The target is ribonuclease Z from Megamonas.

Target sequence: MKLTVLLDNNTYIDQYFFGEPGLSYLLETDTEKILFDTGYSGIYLKNAKLMHVDLSNITHLIISHGHSDHTGGITHLLNYGLKNVQFIAHPNCFDKKRKNGKDIGSSVKPEDLESYFSLNLTKKPYWINENLVFLGEIPTIFDFERVPVGERWIDDKWVPDVNIDDSALAYKTDNGIFIITACSHSGICNIVEYAKKICNDEQILGIIGGFHLLKNDAKLQKTIEYLAKQNIPTLYPAHCVCLEAKIEMSKRLNIKEVATNFKLTI

Starting minibinder: SLIHVVIPGGKLKLAEEDGEFEPQSFPPPPNAQVNLAFDEDEDRYLVQVFQRTEKGIKALKQFVVEEKDGKLVLVPLPPLN

Structure prediction before any mutation:
Amino acid sequence: MKLTVLLDNNTYIDQYFFGEPGLSYLLETDTEKILFDTGYSGIYLKNAKLMHVDLSNITHLIISHGHSDHTGGITHLLNYGLKNVQFIAHPNCFDKKRKNGKDIGSSVKPEDLESYFSLNLTKKPYWINENLVFLGEIPTIFDFERVPVGERWIDDKWVPDVNIDDSALAYKTDNGIFIITACSHSGICNIVEYAKKICNDEQILGIIGGFHLLKNDAKLQKTIEYLAKQNIPTLYPAHCVCLEAKIEMSKRLNIKEVATNFKLTI
Amino acid sequence: SLIHVVIPGGKLKLAEEDGEFEPQSFPPPPNAQVNLAFDEDEDRYLVQVFQRTEKGIKALKQFVVEEKDGKLVLVPLPPLN
Repeated sequence: MKLTVLLDNNTYIDQYFFGEPGLSYLLETDTEKILFDTGYSGIYLKNAKLMHVDLSNITHLIISHGHSDHTGGITHLLNYGLKNVQFIAHPNCFDKKRKNGKDIGSSVKPEDLESYFSLNLTKKPYWINENLVFLGEIPTIFDFERVPVGERWIDDKWVPDVNIDDSALAYKTDNGIFIITACSHSGICNIVEYAKKICNDEQILGIIGGFHLLKNDAKLQKTIEYLAKQNIPTLYPAHCVCLEAKIEMSKRLNIKEVATNFKLTI
Repeated sequence: SLIHVVIPGGKLKLAEEDGEFEPQSFPPPPNAQVNLAFDEDEDRYLVQVFQRTEKGIKALKQFVVEEKDGKLVLVPLPPLN
């Protein structure tokens, strides 16, 4: 499977691609062309054009969770003449969300998407092919990771949002599991344990994405301790892993830098 | 070198020769990267330049993004420790 980062917060010097708060991946197999998240704006489409990547023939659009920096680019895609595209997300992806009084939720609703996509809103694992699974709702095993980010609207009130709608992709190979995540609001340690269960494999080959590690604190140290015990050959932190966290991780873990136009064959 | 970064409400370019960099500070070395981060404690964006070395990740420069006269500007900060 080929992976291309169409958009990340981070950029390479002298490549002239755009960075913005958000994340978007292109995943290509022999039979699927998958767009995973869409960034904050239409910038991922500008980057795709600069990369000579055609997104009009995608087979799947997958959303990791219902924050605006992952869903914001959906509206910019709707005029591409998409045909036979499956949309995959957690059903609570469309809940109203705010942080510090500001809307941080998806601007699109299922009603806006039904004429463009075949909707597959699921809490359960869904196998896209024999190797690639959308994990669905991530169970909490490690409480220290499940910290609220903003609020969601439920039962006519705002409650702390533990991001129940957060999910990730797992790619099962003969040699282990490669995890593709966005923000890991459900917790990267929780995602790893669930991926092992769903894929029936204990070996993690790599993880790409954000881990929501924004400072050098107890959450970071517990996360590093867990990941070190997993014997993961390479980690690819992106988006919501701050520079201080990357520096601290690099002391005990093998990490590689991710930015817009990063490419990987899994 | 020009770097294209988009922040909500505007587009920001970071250029070595056009910017607030000191004349002796560079072009960035090969494989240098720009990290766009949000500082939740200060409610502001940071632009950080860093490089992979044999000993790990080395921070080279950092800036805060500020609004001045309706425009986004980079203001230098001390390097990371």

The structures and effects described here are unverified predictions from a structural model, not measurements.

## Mutant 1: V34Y, N35I, E40D, A59L

In the starting binder, Val34 paired its backbone with the target's Thr11 and rested on Ile13, while Asn35 lay against target Asn10. The binder's Glu40 formed a salt bridge with target Lys99, and Ala59 grazed target Leu243.

Substituting all four was predicted to be very harmful, so the starting design remained the current lead. The model could not place this mutant reliably. A bulky tyrosine may have crowded the paired strand, but no single substitution could be blamed.

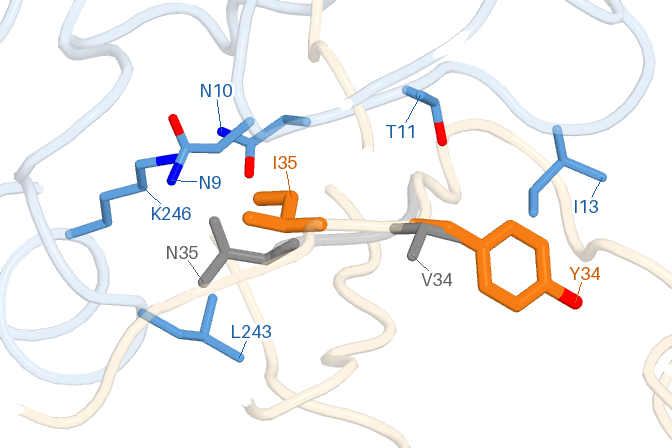
V34Y and N35I laid onto the earlier pose near target Asn10, Thr11 and Ile13, with old side chains gray, new ones orange and target residues blue. Each close-up shows one of several predicted models, with close polar atoms joined by dashes; the text goes by what most predictions agree on, which may be fewer bonds.

## Mutant 2: A37E

Ala37, on the binder's third strand, had no lasting contact with the target. Glutamate here was expected to enhance affinity, and this mutant became the current lead.

The longer side chain reached target Cys242 and hydrogen-bonded to the backbone of Leu243. A carboxylate is a good partner for an exposed backbone NH, so the gain probably came from an anchor that alanine could not provide.

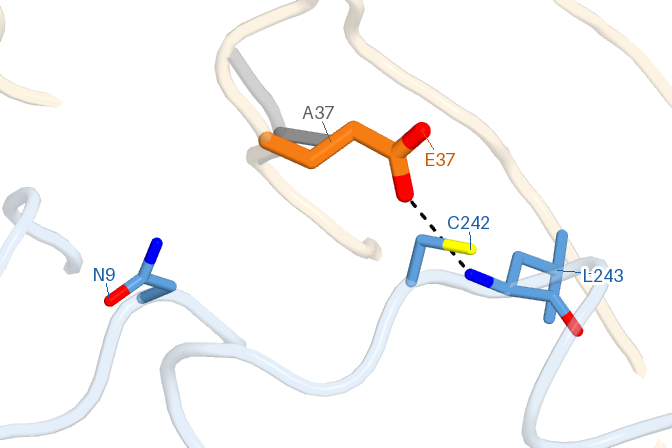
A37E with target Asn9, Cys242 and Leu243.

## Mutant 3: L2H, I3V, Q33R, L36Y

On the binder's first strand, Leu2 touched target Tyr16 and Ile3 touched target Ile13. On the third, Gln33 lay against the target's Tyr12 and Glu257, while Leu36 contacted its Asn9, Glu20 and Pro21 and made backbone hydrogen bonds to Asn9 and Asn10.

The combination was predicted to be strongly deleterious and was dropped. The binder shifted: His2 met target Tyr40, Val3 made only glancing contact, Arg33 lost target Glu257, and Tyr36 lost the bond to target Asn10. The backbone bonds from binder His4 and Val6 to target Gly19 also disappeared, so a displaced first strand may have been part of the cost.

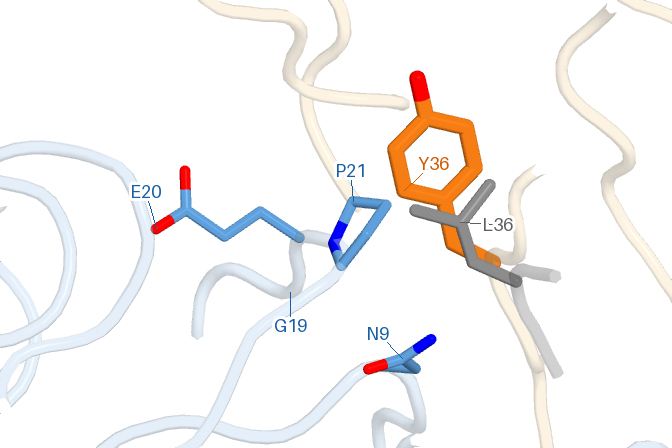
L36Y with target Asn9, Gly19, Glu20 and Pro21.

## Mutant 4: P8N

The binder's Pro8 sat in a loop against target Pro21 and Tyr40. Its replacement with asparagine was predicted to be neutral, and the current lead kept proline.

Asn8 found no steady partner, and the first strand lost its backbone bonds to target Gly19. Binder Leu36 gained a backbone pairing with target Asn9, which may have compensated.

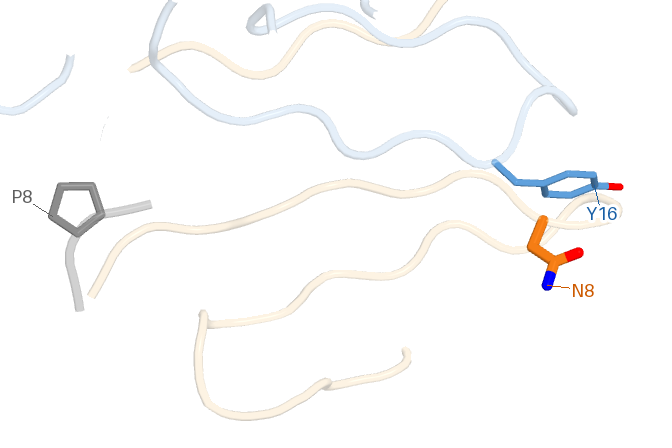
P8N near target Tyr16, with the old binder laid onto the new pose.

## Mutant 5: L2F, V5T, Q33E, L36Q

In the binder, Leu2 rested on target Tyr16 and Val5 brushed target Gly19. Gln33 lay against the target's Tyr12 and Glu257, and Leu36 against its Asn9, Glu20 and Pro21.

These substitutions were expected to reduce affinity sharply and were discarded. No dependable pose emerged. Plausibly, Glu33 was repelled by target Glu257, or polar Gln36 suited target Pro21 less well than leucine, though neither was tested alone.

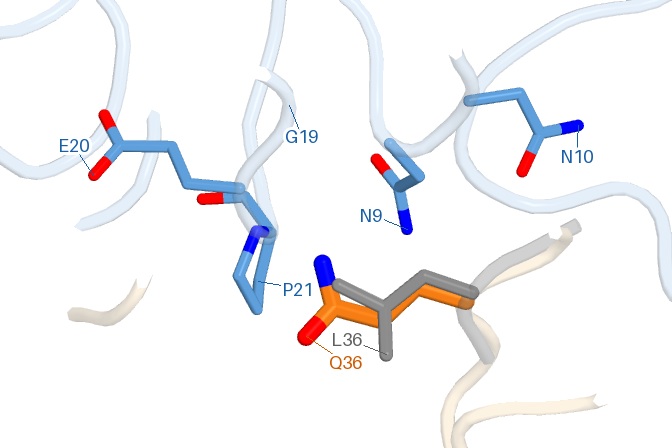
L36Q with target Asn9, Asn10, Gly19, Glu20 and Pro21.

## Mutant 6: L80R

Near the binder's C-terminus, Leu80 leaned on the target's helical Leu243 and Glu244. Arginine was predicted to be tolerated, with no advantage, so leucine stayed.

Arg80 made no persistent contact, even with the acidic target Glu244. The binder moved, and its first strand traded the target's Asp14, Tyr16 and Phe18 for contacts with Tyr40 and Ile43. The tail's contact seemed dispensable, or else the rearrangement made up for it.

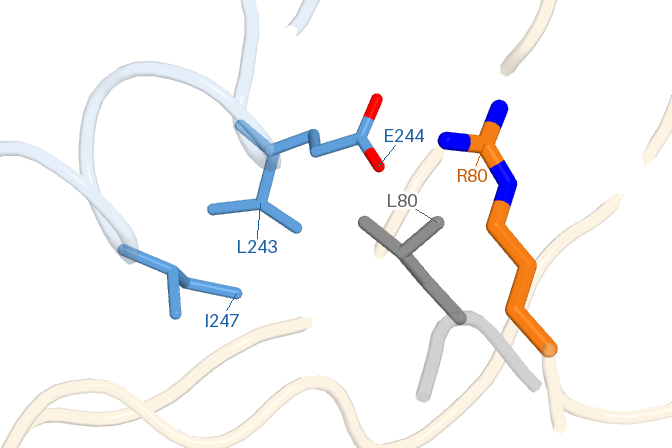
L80R with target Leu243, Glu244 and Ile247.

## Mutant 7: V6M, N35S, E40L, R52W

Binder Val6 paired its backbone with target Gly19 and touched Ile43, and binder Asn35 hydrogen-bonded to target Asn10. The binder's Glu40 and Arg52 formed salt bridges with target Lys99 and Glu257, respectively, and Arg52 also bonded to the backbone of target Ile255.

The model predicted severe damage, and the current lead was unchanged. The mutant had no trustworthy placement. Leucine and tryptophan cannot form salt bridges, so losing both charge pairs was a likely contributor.

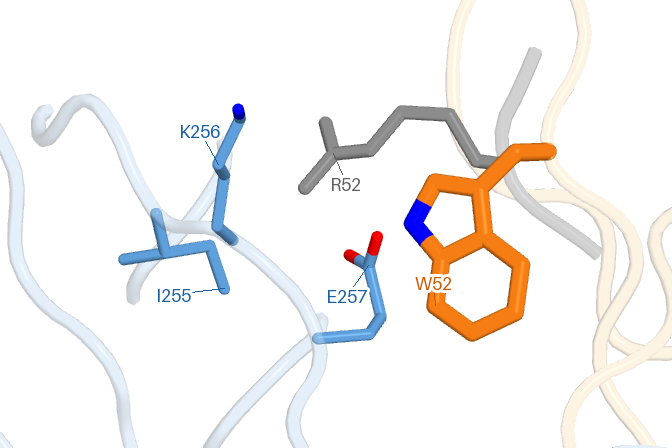
R52W laid onto the earlier pose, with target Ile255, Lys256 and Glu257.

## Mutant 8: E40D

This substitution shortened the binder's Glu40, the loop residue paired with target Lys99. It was predicted to be harmless but no improvement, and glutamate was retained.

Asp40 preserved the salt bridge, although binder Ser1 lost its hydrogen bond to target Asp14. Either acid apparently could reach the flexible lysine, suggesting that the trouble in mutant 1 came from its other substitutions.

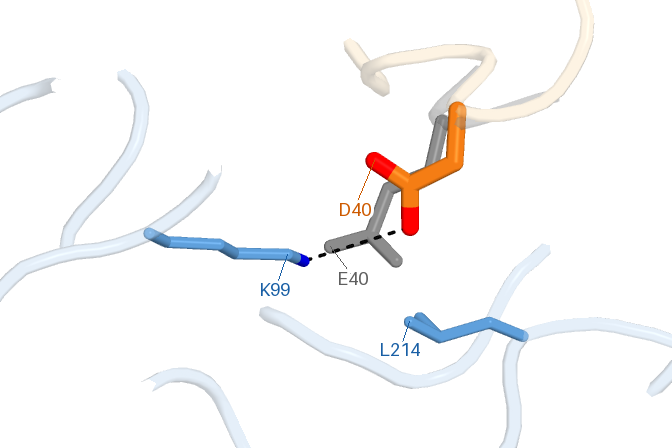
E40D with target Lys99 and Leu214.

## Mutant 9: V5K

Val5, on the binder's first strand, only skimmed target Gly19. Lysine was predicted to be highly beneficial, and V5K joined A37E in the current lead.

Lys5 lay against target Tyr16 and Phe18 and hydrogen-bonded to the Tyr16 backbone. Lysine probably suited this spot because its long hydrocarbon stem can cover aromatic rings while its amine reaches a carbonyl.

The pose changed too. Binder Ser1, Ile3 and His4 now met target Tyr40, Ile43 and Thr11, respectively, while Ser1, Leu2 and His4 gave up target Asp14, Tyr16 and Phe18. Some of the benefit may have come from this reseating.

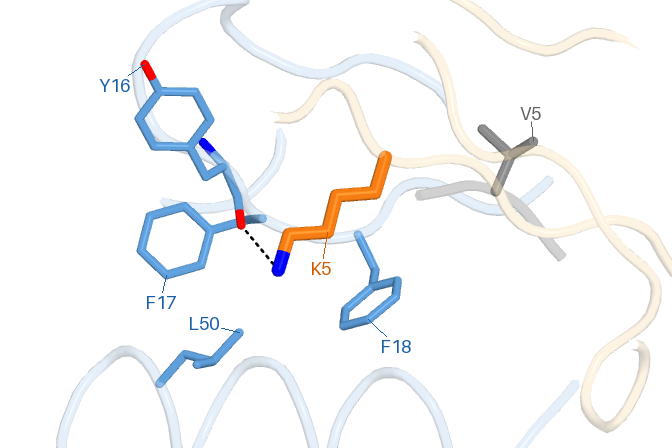
V5K with target Tyr16, Phe17, Phe18 and Leu50, the old binder laid onto the new pose.

## Mutant 10: S1G

The binder's Ser1 now rested on target Tyr40. Removing its side chain was expected to leave affinity about the same, and the substitution was not kept.

Gly1 scarcely reached that tyrosine, and binder Asn35 eased away from target Asn10. The terminal contact evidently added little.

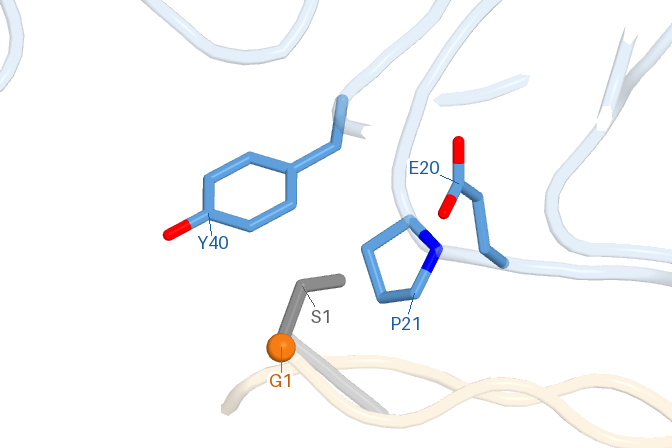
S1G with target Glu20, Pro21 and Tyr40.

## Mutant 11: I7D

Ile7, further along the binder's first strand, made faint contact with target Tyr16. Aspartate was predicted to be neutral, leaving the current lead in place.

Asp7 touched the ring just as lightly. The position was probably exposed enough to accept a charge.

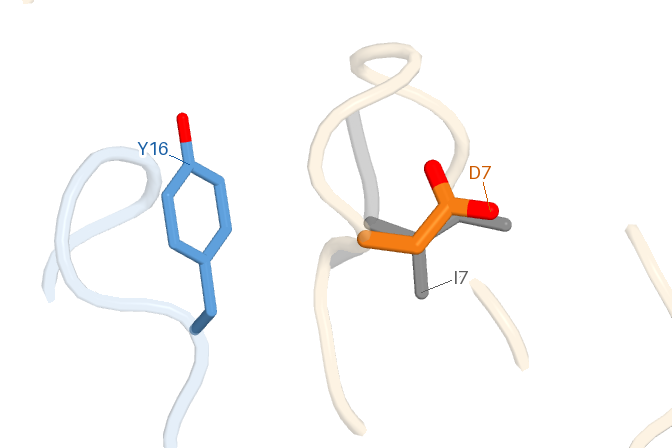
I7D beside target Tyr16.

## Mutant 12: K71E

Lys71, on the binder's sixth strand, had no regular partner on the target. Reversing its charge was predicted to be highly damaging, so lysine stayed.

Glu71 had no partner either, yet the pose shifted. Binder Ser1, Ile3 and His4 lost the contacts they had gained with V5K, while new ones formed elsewhere. Local contacts did not explain this. The charge may have acted at a distance or through the binder's own fold.

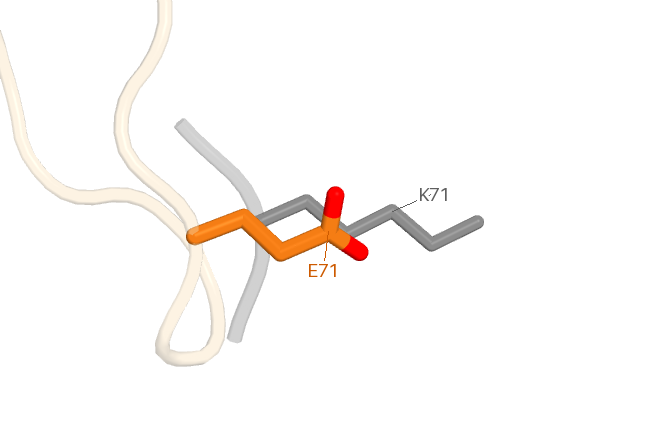
K71E, with no target residue close enough to be drawn.

## Mutant 13: G10R, P28V, Q33I, Q48N

The binder's Gly10 had no stable target contact, and its Pro28 touched target Ile13. Gln33 hydrogen-bonded to target Asn10 and lay against Tyr12 and Glu257, while binder Gln48 touched target Leu243.

Together the substitutions were predicted to be advantageous, and all four entered the current lead. Arg10 stretched across target Ile13 and formed a salt bridge with Asp14. Ile33 nestled among the target's Asn10, Tyr12 and Glu257, while Val28 and Asn48 kept their predecessors' partners. Binder Asn35 now hydrogen-bonded to target Asn10, and Leu80 reached target Ile247. The new charge pair and a nonpolar neighbour for target Tyr12 were both plausible sources of the gain, but neither was isolated.

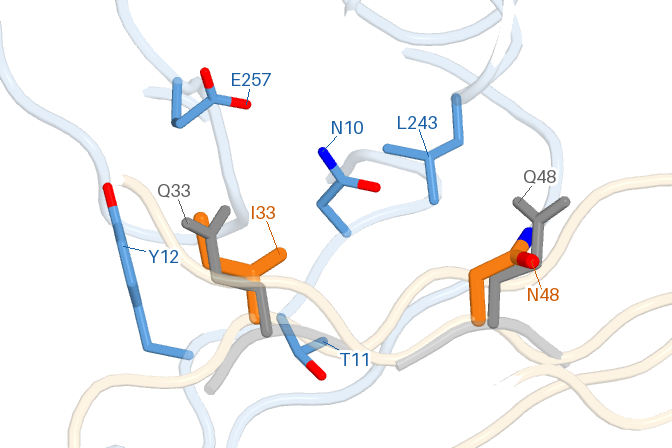
Q33I and Q48N with target Asn10, Tyr12, Leu243 and Glu257.

## Mutant 14: H4F, P29D, F50W, I57L

Binder His4 hydrogen-bonded to target Thr11 and the Gly19 backbone, and binder Pro29 brushed target Ile13. The binder's Phe50 covered target Leu243 and Glu257, and its Ile57 contacted the target's Lys246, Ile247, Ser250, Ile255 and Glu257.

This mutant was expected to reduce affinity and was set aside. Phe4 kept the backbone pairing but lost histidine's other hydrogen bonds, and Asp29 remained peripheral. Trp50 added a bond to target Asn10 and contact with Lys246. However, Leu57 lost target Ile247, and binder Leu80 lost both that residue and target Glu244. The losses presumably outweighed the additions.

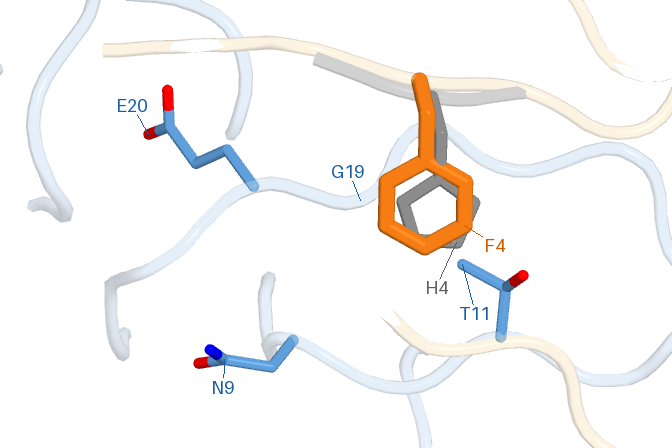
H4F with target Asn9, Thr11, Gly19 and Glu20.

## Mutant 15: L2F, H4F, V6F, P29L

The binder's Leu2 skimmed target Gly19 through Pro21, and its His4 bonded to target Thr11 and Gly19. Binder Val6 rested on target Ile13, which Pro29 only grazed.

A large deleterious effect was predicted, and none of the four was carried forward. Phe2 and Leu29 stayed marginal, and Phe4 again lacked the bond to target Thr11. Phe6 reached target Tyr16 as well as Ile13, but binder Arg10 lost target Ile13 and its salt bridge with Asp14. The larger ring may have displaced the arginine.

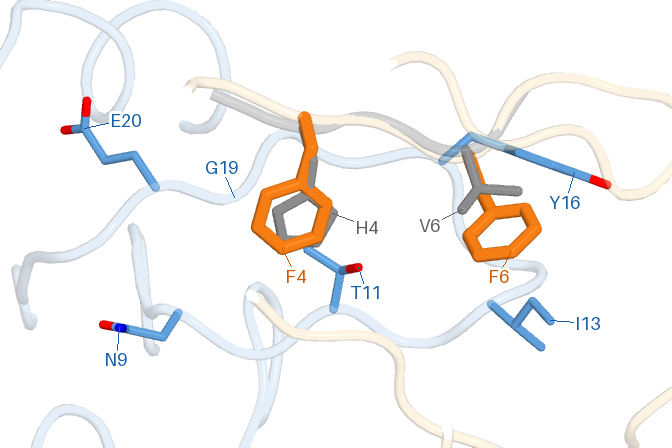
H4F and V6F with target Thr11, Ile13, Tyr16 and Gly19.

## Mutant 16: K5E, I7R, P29M, D41G

Binder Lys5 lay across target Tyr16 and Phe18. The binder's Ile7, Pro29 and Asp41 lightly touched target Tyr16, Ile13 and Lys215, respectively.

Changing them together was predicted to be very harmful, and the current lead stood. Glu5 kept target Phe18 but lost Tyr16, Arg7 remained marginal, and Met29 and Gly41 had no steady contacts. Given the earlier effect of V5K, a shorter, negative side chain at position 5 was the likeliest cause, though the others may have contributed.

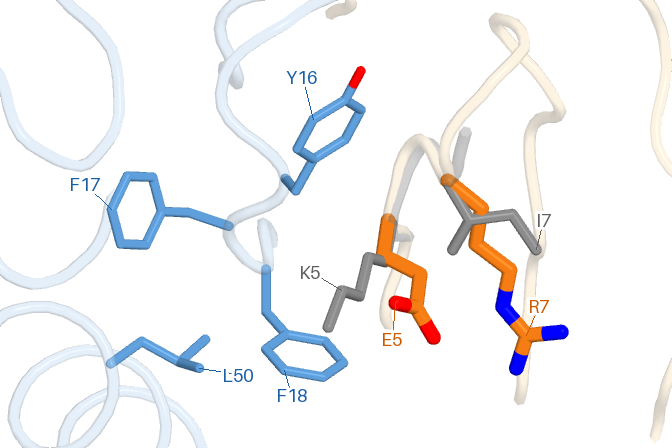
K5E and I7R with target Tyr16, Phe17, Phe18 and Leu50.

## Mutant 17: I3A

The binder's Ile3 sat against target Phe18 and Ile43. Trimming it to alanine was expected to reduce affinity, so isoleucine stayed.

Ala3 lost target Phe18 and only brushed Gly19, Glu20 and Ile43. A methyl group was probably too small to cover this hydrophobic patch.

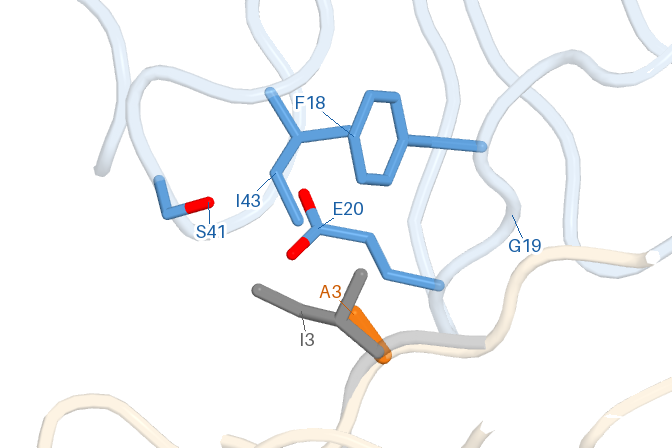
I3A with target Phe18, Gly19, Glu20 and Ile43.

## What this target wants from a binder

The best design was mutant 13, carrying V5K, G10R, P28V, Q33I, A37E and Q48N. It had a confidently modelled interface and was predicted to bind far better than the start.

Final sequence: SLIHKVIPGRKLKLAEEDGEFEPQSFPVPPNAIVNLEFDEDEDRYLVNVFQRTEKGIKALKQFVVEEKDGKLVLVPLPPLN

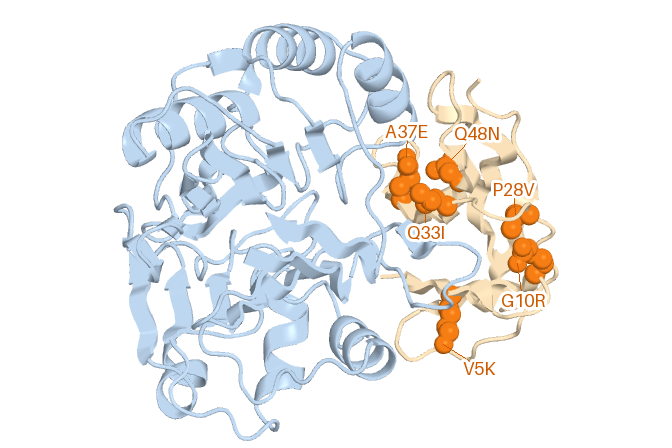
The final complex, with the target pale blue, the binder pale orange and the side chains that differ from the start as orange spheres.

The predictions favored a binder whose backbone paired with the target's, using positions 32, 34 and 36 against target Ile13, Thr11 and Asn9, and position 4 against target Gly19. Single substitutions gave the clearest side-chain preferences: lysine at 5 for target Tyr16 and Phe18, a sizeable hydrophobic residue at 3 for target Phe18 and Ile43, and glutamate at 37 for the backbone of target Leu243. Either acid served at 40, opposite target Lys99.

Grouped substitutions gave more tentative support to histidine at 4 for target Thr11, arginines at 10 and 52 for target Asp14 and Glu257, and isoleucine at 33 beside target Tyr12. The binder's Phe50 and Ile57 supplied nonpolar cover around target Leu243 and Ile247. Positions 1, 7, 8 and 80 tolerated the individual substitutions tried.

The predictions disfavored shrinking Ile3 and placing an acid at 71, even though that position lay off the interface. They also went against combinations that put an acid at 5, loaded the paired strands with aromatic rings, or removed the salt bridges.